Designing a nanobody against a MarR family repressor

The target is the MarR family 2-MHQ and catechol resistance regulon transcriptional repressor from Microbacteriaceae.

Target sequence: MLRFIHAVAQEGAAELREFGLTPAQYQLLVQVGRRPGVAQWQLVEAFGVTKGNVSQLVKRLEQAGLVERARVKASDELSLTDSGRALLERVMPAHDEFMDRQFAALDRGELDTLMRLIMRLARP

Starting nanobody, numbered sequentially along the chain: QVQLVESGGGLVQAGGSLRLSCAASGFTVSEQVMHWYRQAPGKEREWVAAIFADNGFTHYADSVKGRFTISRDNAKNTVYLQMNSLKPEDTAVYYCNVYLTDDDGETYQYWGQGTQVTVSS

Predicted structure:
Amino acid sequence: MLRFIHAVAQEGAAELREFGLTPAQYQLLVQVGRRPGVAQWQLVEAFGVTKGNVSQLVKRLEQAGLVERARVKASDELSLTDSGRALLERVMPAHDEFMDRQFAALDRGELDTLMRLIMRLARP
Amino acid sequence: QVQLVESGGGLVQAGGSLRLSCAASGFTVSEQVMHWYRQAPGKEREWVAAIFADNGFTHYADSVKGRFTISRDNAKNTVYLQMNSLKPEDTAVYYCNVYLTDDDGETYQYWGQGTQVTVSS
């Protein structure tokens, strides 16, 4: 199981790099695209990482012109720029197809069984 | 001081080609994501293309994909927009653009003065 997870993660990172993105940058773009106006502190909770790490990711995407922020009351709200939206619209279908290929050896019933078995192993 | 100076615009017939240049000073183009935007009369400024720092990955608005190519010459600190198969709809003022972060972590957007492209039918 660990070898499969690492291989998928490694190949996924390589695929995203062809679009100029790290996996973390991609996930941040996805979250901002799903939740226009999301506050930066809400992303800290979603990512389960430090406040400093999210701040650096936002800064990098802002420098790339993919994300913009607006001060609303006491918080910075994030949204995609036109460039960021266009990039996400190109990358998301390609990345979804990549993920589908990683599980292509399984039919739907096998995938459903795998998911049920994984959930049985997961602890509260 | 950050400066962006666009050039290479002009009048061209539909189906023709132009190459725009954006000479940059005050920062290194290869270290930044560089953008082209355009604004047609009476319309909002729209994003056209970007070239990423370091690896040089490019991406384009759907309206120009396959016809326009963004590139850069790091030795000249210059970004280009090669525009082929031009259409009257491409008529606009073209701007290059960069986002830069200051020492305090604040990010600012910088624009050139623009270069006019006019495509006649």
């Amino acid at each position: 199981m660990l070898r499969f997870i690492h291989a998928v993660a490694q190949e996924g990172a390589a695929e995203l790099r062809e679009f100029g993105l790290t996996p973390a940058q991609y996930q941040l773009l996805v979250q901002v695209g799903r939740r226009p106006g999301v506050a930066q502190w809400q992303l800290v909770e979603a990512f389960g990482v430090t406040k400093g790490n999210v701040s650096q990711l936002v800064k990098r995407l802002e420098q790339a012109g993919l994300v913009e922020r607006a001060r609303v009351k006491a918080s910075d709200e994030l949204s995609l720029t036109d460039s960021g939206r266009a990039l996400l619209e190109r990358v998301m279908p390609a990345h979804d197809e990549f993920m589908d290929r990683q599980f292509a050896a399984l039919d739907r019933g096998e995938l459903d069984t795998l998911m049920r078995l994984i959930m049985r192993l997961a602890r509260p | 001081q950050v400066q962006l100076v666009e050039s290479g615009g002009g009048l061209v017939q539909a189906g023709g080609s132009l190459r725009l240049s954006c000479a940059a000073s005050g920062f290194t183009v290869s270290e930044q994501v560089m953008h082209w935007y355009r604004q047609a009369p009476g319309k909002e400024r729209e994003w056209v293309a970007a070239i990423f720092a370091d690896n040089g990955f490019t991406h384009y608005a759907d309206s120009v994909k396959g016809r326009f190519t963004i590139s850069r010459d790091n030795a000249k600190n210059t970004v280009y927009l090669q525009m082929n198969s031009l259409k009257p709809e491409d008529t606009a003022v073209y701007y290059c653009n960069v986002y830069l972060t200051d020492d305090d972590g604040e990010t600012y957007q910088y624009w050139g003065q623009g270069t006019q492209v006019t495509v006649s039918s």

All structures and binding effects here are computed rather than measured, and may be mistaken.

Q: What is the predicted verdict on F to W at position 52, in the binder's CDR2: a help, a hindrance, or neither?

A: A hindrance. Neither the starting design nor this one settles into a reliable position on the target, so contacts cannot explain why the larger ring fares worse.

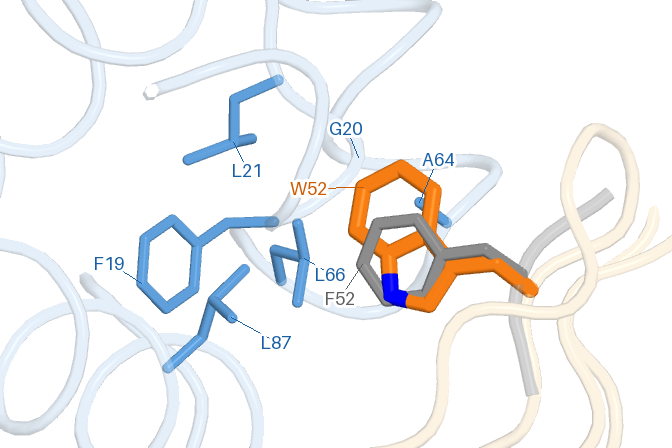
F to W at position 52 near target F19, G20 and L87, with the old side chain gray, the new one orange and target residues blue. The close-ups each come from a single predicted structure, whose polar contacts are dashed; a bond that most other predictions lack is treated as absent in the text.

Q: How do F to M at position 52 and Y to R at position 99, in CDR3, look together for predicted binding?

A: Very promising: it improves greatly, and this becomes the parent sequence. The binder now has a defined position, with M52 against target G20 and L87, and R99 against target Q63 and G65. Flexible chains may fit here more easily than rings, but neither replacement can take the credit alone.

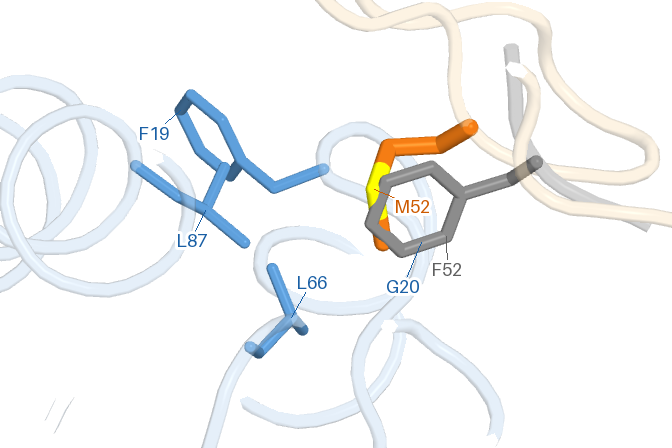
F to M at position 52, with target F19, G20, L66 and L87.

Q: Is the design with H to K at position 35, in CDR1, a poorer predicted binder than the parent sequence?

A: Yes, far poorer. H35 hydrogen-bonds to the backbone of target A64 and rests against G65, whereas with lysine the binder has no dependable placement. A compact ring may suit this close approach to the backbone better than a long, charged chain.

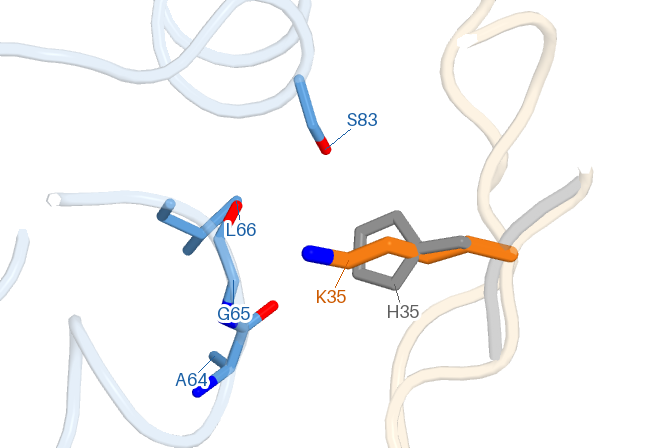
H to K at position 35, overlaid on the earlier pose beside target A64 and G65.

Q: Does H to R at position 35 weaken or strengthen the modelled grip?

A: It weakens it greatly, and the placement again becomes uncertain. Arginine can donate hydrogen bonds, but that ability alone apparently cannot replace the fit of histidine against target A64 and G65.

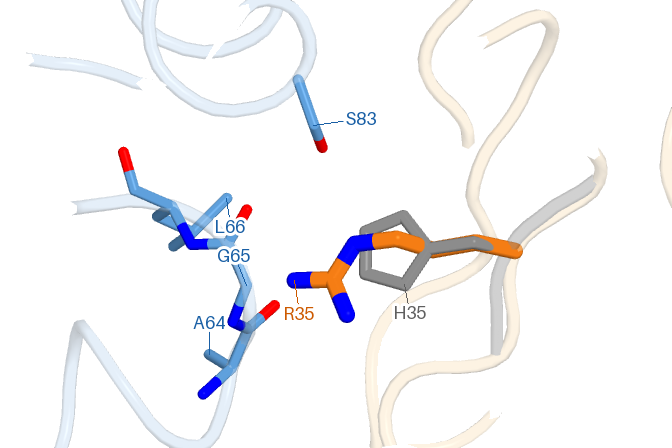
H to R at position 35, overlaid on the earlier pose beside target A64 and G65.

Q: Could A to L at position 50, in CDR2, give the binder a tighter predicted hold?

A: No, a looser one. Alanine only grazes target S83, and leucine merely brushes S83 and L66. The binder's H59 gains packing and a hydrogen bond with target R90 but loses its bond to the S83 backbone, while binder M52 and F57 lose contact with target L87. The added bulk seems to displace its neighbors.

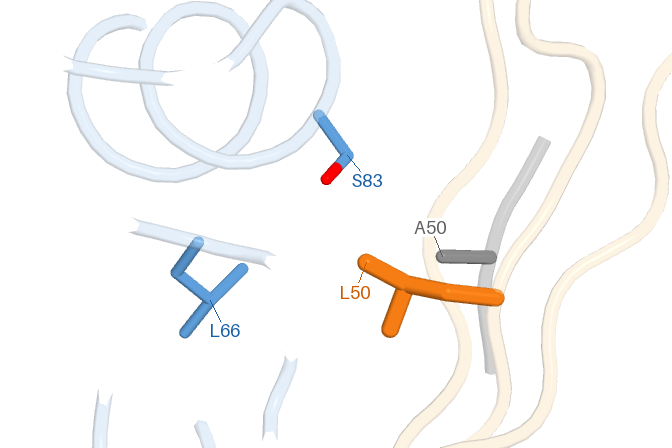
A to L at position 50, with target L66 and S83.

Q: Is A to Q at position 50 expected to help, hinder, or do neither?

A: It hinders badly. Glutamine forms a hydrogen bond to target S83 that alanine cannot, but binder H59 loses its bond to that serine and binder H35 loses contact with target G65. The longer side chain probably disrupts more than it adds.

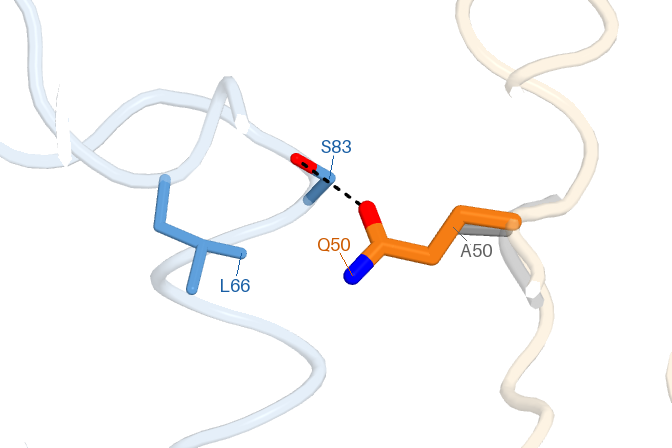
A to Q at position 50, with target L66 and S83.

Q: How does M to I at position 52 look for computed binding?

A: Very poor; it deteriorates sharply. Methionine lies snugly against target G20 and L87, while isoleucine only skims those residues and F19. Both are hydrophobic, so shape is the likely difference: isoleucine is shorter and branches close to the backbone.

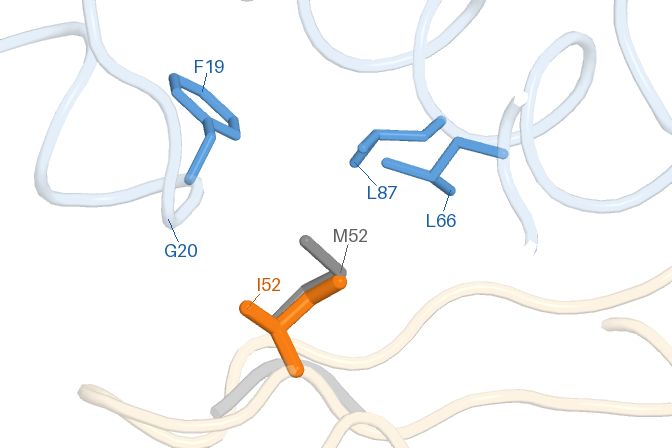
M to I at position 52, with target F19, G20 and L87.

Q: Does F to I at position 57, in CDR2, make a poorer predicted binder?

A: Yes, a much poorer one. F57 sits against target F19, L87 and R90, and with isoleucine no trustworthy binding position emerges. A broad aromatic face probably spans this patch better than a small branched chain.

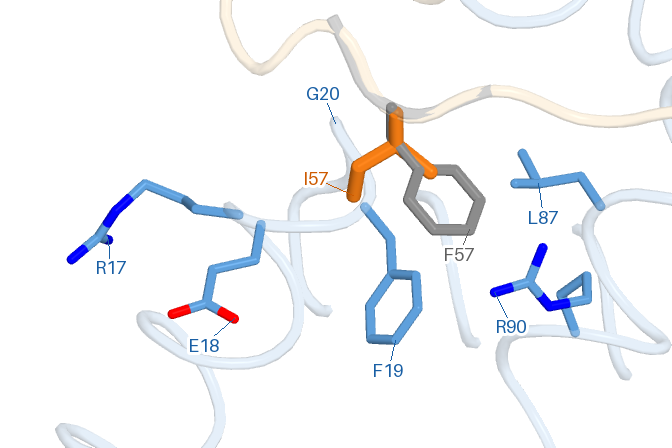
F to I at position 57, overlaid on the earlier pose beside target F19, L87 and R90.

Q: Do H to N at position 35 and A to M at position 50 together weaken or strengthen the predicted grip?

A: They weaken it severely. The design gives up the histidine at target A64 and G65, adds bulk near target S83, and no longer docks reliably. Either replacement could be responsible, or both.

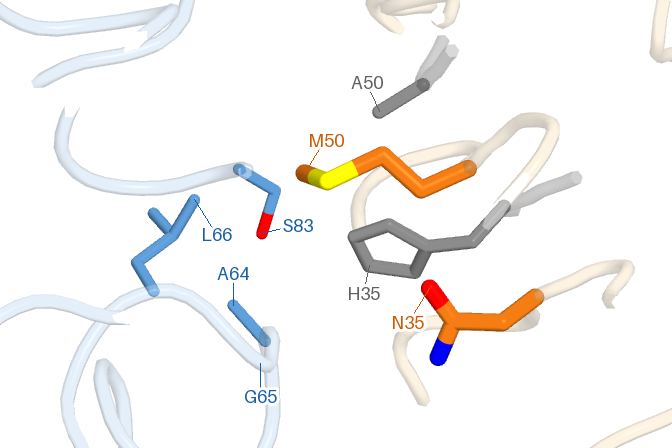
H to N at position 35 and A to M at position 50, with target A64, G65, L66 and S83.

Q: Could R to T at position 99 tighten the modelled hold?

A: No, it is far looser. Arginine lies along target Q63 and G65, but threonine keeps only the contact with Q63. It seems too short to reach from the target's helix to the adjoining loop.

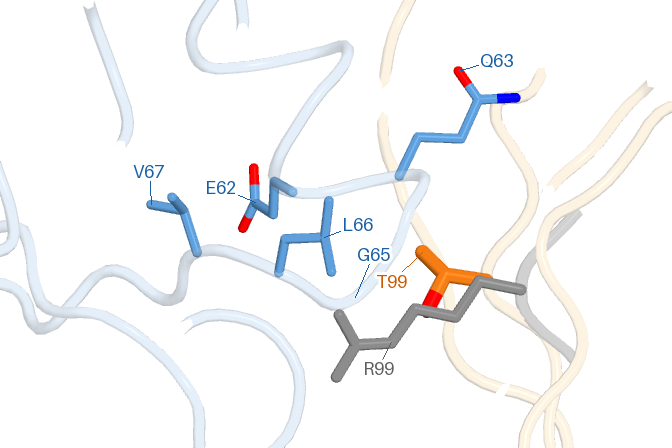
R to T at position 99, with target Q63, G65 and V67.

Q: What is the computed verdict on A to S at position 50?

A: A help, and serine joins the parent sequence. A glancing contact with target S83 becomes a hydrogen bond, with no losses elsewhere. Glutamine bonds to the same residue yet fares badly, so the advantage probably lies in adding a polar group with very little bulk.

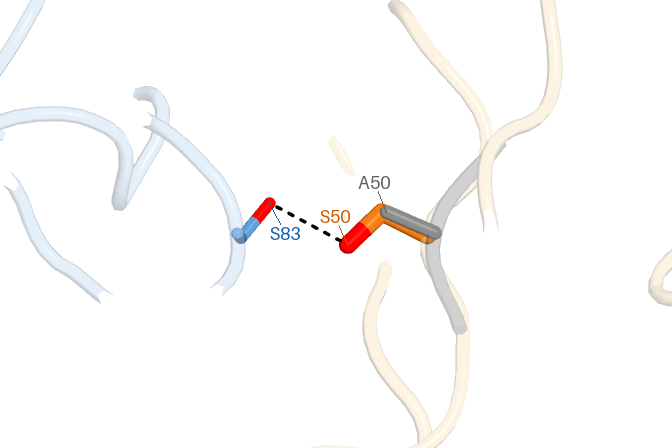
A to S at position 50, with target S83.

Q: How does H to W at position 59, in CDR2, look for predicted binding?

A: Promising: it improves, and this is the new parent sequence. Tryptophan keeps histidine's hydrogen bonds to target S83 and its backbone, along with the contacts on A86 and L87, while trading packing against S83 for L66. Binder R99 gains a bond to the backbone of target V67, though binder M52 lets go of L87. The larger ring plausibly covers more hydrophobic surface while still offering an NH donor.

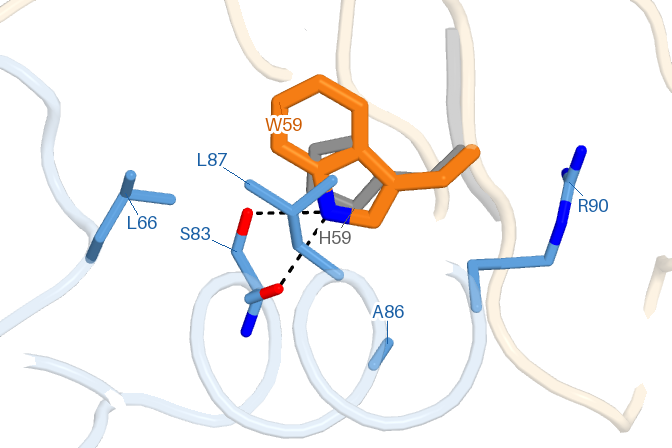
H to W at position 59, with target L66, S83, A86 and L87.

Q: Is the design with F to Y at position 57 expected to bind more poorly than the parent sequence?

A: No, about equally, so phenylalanine stays. Tyrosine still rests on target F19 and L87 and hydrogen-bonds to R90 in place of packing against it. Binder G105 loses its backbone bond to target K59. The shared ring appears to matter more than the hydroxyl.

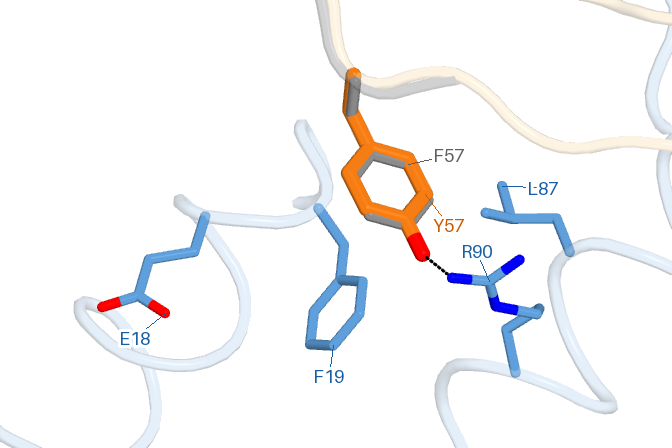
F to Y at position 57, with target F19, L87 and R90.

Q: Does W to I at position 59 weaken or strengthen the computed grip?

A: It weakens it. Isoleucine touches target S83 and L87 but loses L66, A86 and the hydrogen bonds to S83. Binder M52 regains L87, yet binder S50 and R99 lose their bonds to target S83 and V67, respectively. Hydrophobic character alone seems insufficient here.

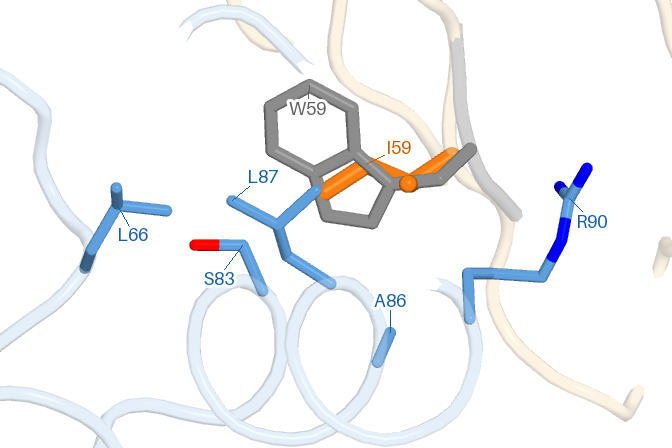
W to I at position 59, with target L66, S83, A86 and L87.

Q: Could G to I at position 105, in CDR3, give a tighter predicted hold?

A: No, the hold stays similar, and glycine is kept. Its backbone hydrogen-bonds to target K59, whereas isoleucine makes no lasting contact. The backbone of binder D104 takes over that bond, suggesting that the loop can adjust.

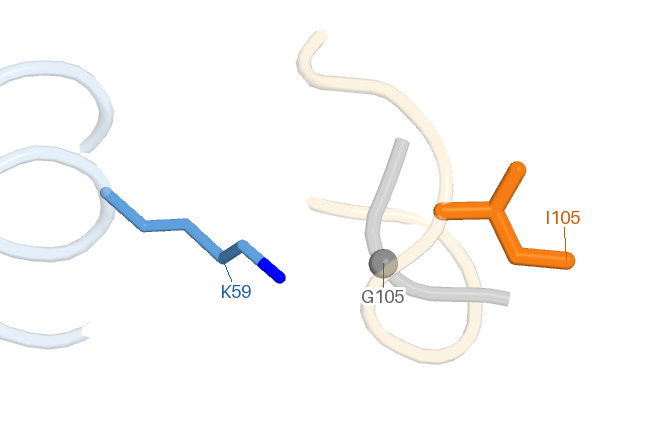
G to I at position 105, with target K59.

Q: Are F to E at position 57 and W to H at position 59 together predicted to help, hinder, or do neither?

A: They hinder greatly. The binder gives up the phenyl ring on target F19, L87 and R90 and the indole beside S83, and its placement becomes uncertain. An earlier parent sequence docks with H59 and differs from this design only at position 57, which points to glutamate. Its charge likely suits the hydrophobic patch poorly, even with target R90 nearby.

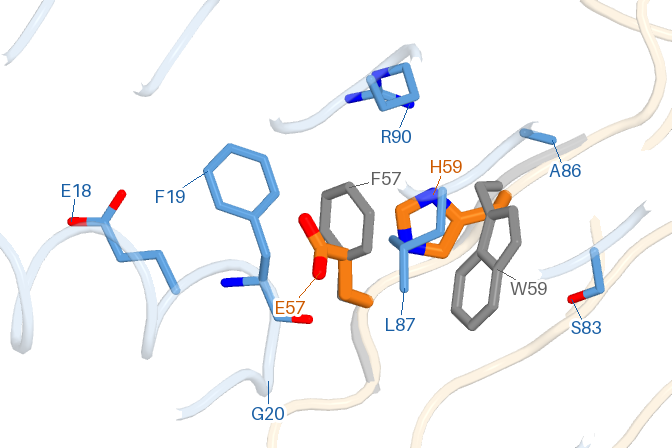
F to E at position 57 and W to H at position 59, overlaid on the earlier pose beside target F19, S83, L87 and R90.

The best design overall carries S50, M52, W59 and R99. It has a confidently modelled interface and is predicted to bind far better than the start.

Final sequence: QVQLVESGGGLVQAGGSLRLSCAASGFTVSEQVMHWYRQAPGKEREWVASIMADNGFTWYADSVKGRFTISRDNAKNTVYLQMNSLKPEDTAVYYCNVRLTDDDGETYQYWGQGTQVTVSS

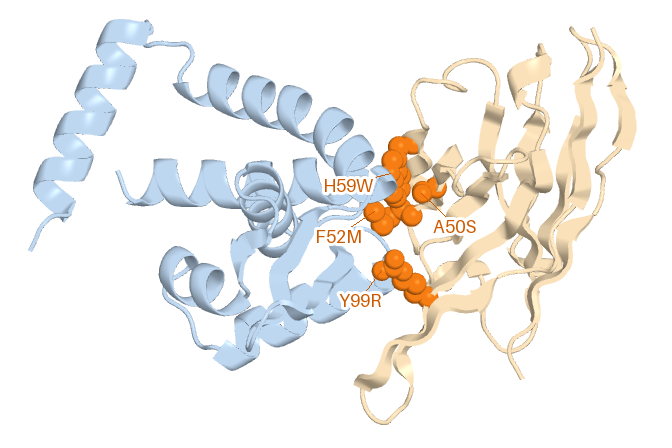
The whole final complex, with the target pale blue, the binder pale orange and side chains that differ from the start as orange spheres.

Q: What do the predictions say this target wants from a binder?

A: They favor a CDR2 that covers hydrophobic surface and hydrogen-bonds to target S83. That means an aromatic F or Y at position 57 against target F19, L87 and R90, and a flexible methionine at 52 against target G20. Position 59 favors a ring with a donor, tryptophan above histidine, and position 50 a small polar serine. Along target E62 to V67, the predictions favor histidine at binder position 35 and a long arginine at 99, both bonding to the target's backbone.

Among positions left unchanged throughout, binder Q32 and T101 bond to target Q63, binder V33 meets A64, and binder N55 bonds to the backbone of R17 and E18. The binder's framework W47 lies against target D82, S83 and A86.

The predictions argue against long basic chains at binder position 35, bulk at 50, isoleucine at 52, 57 or 59, glutamate at 57, and a short threonine at 99. A new hydrogen bond is favored when it leaves the neighboring contacts intact.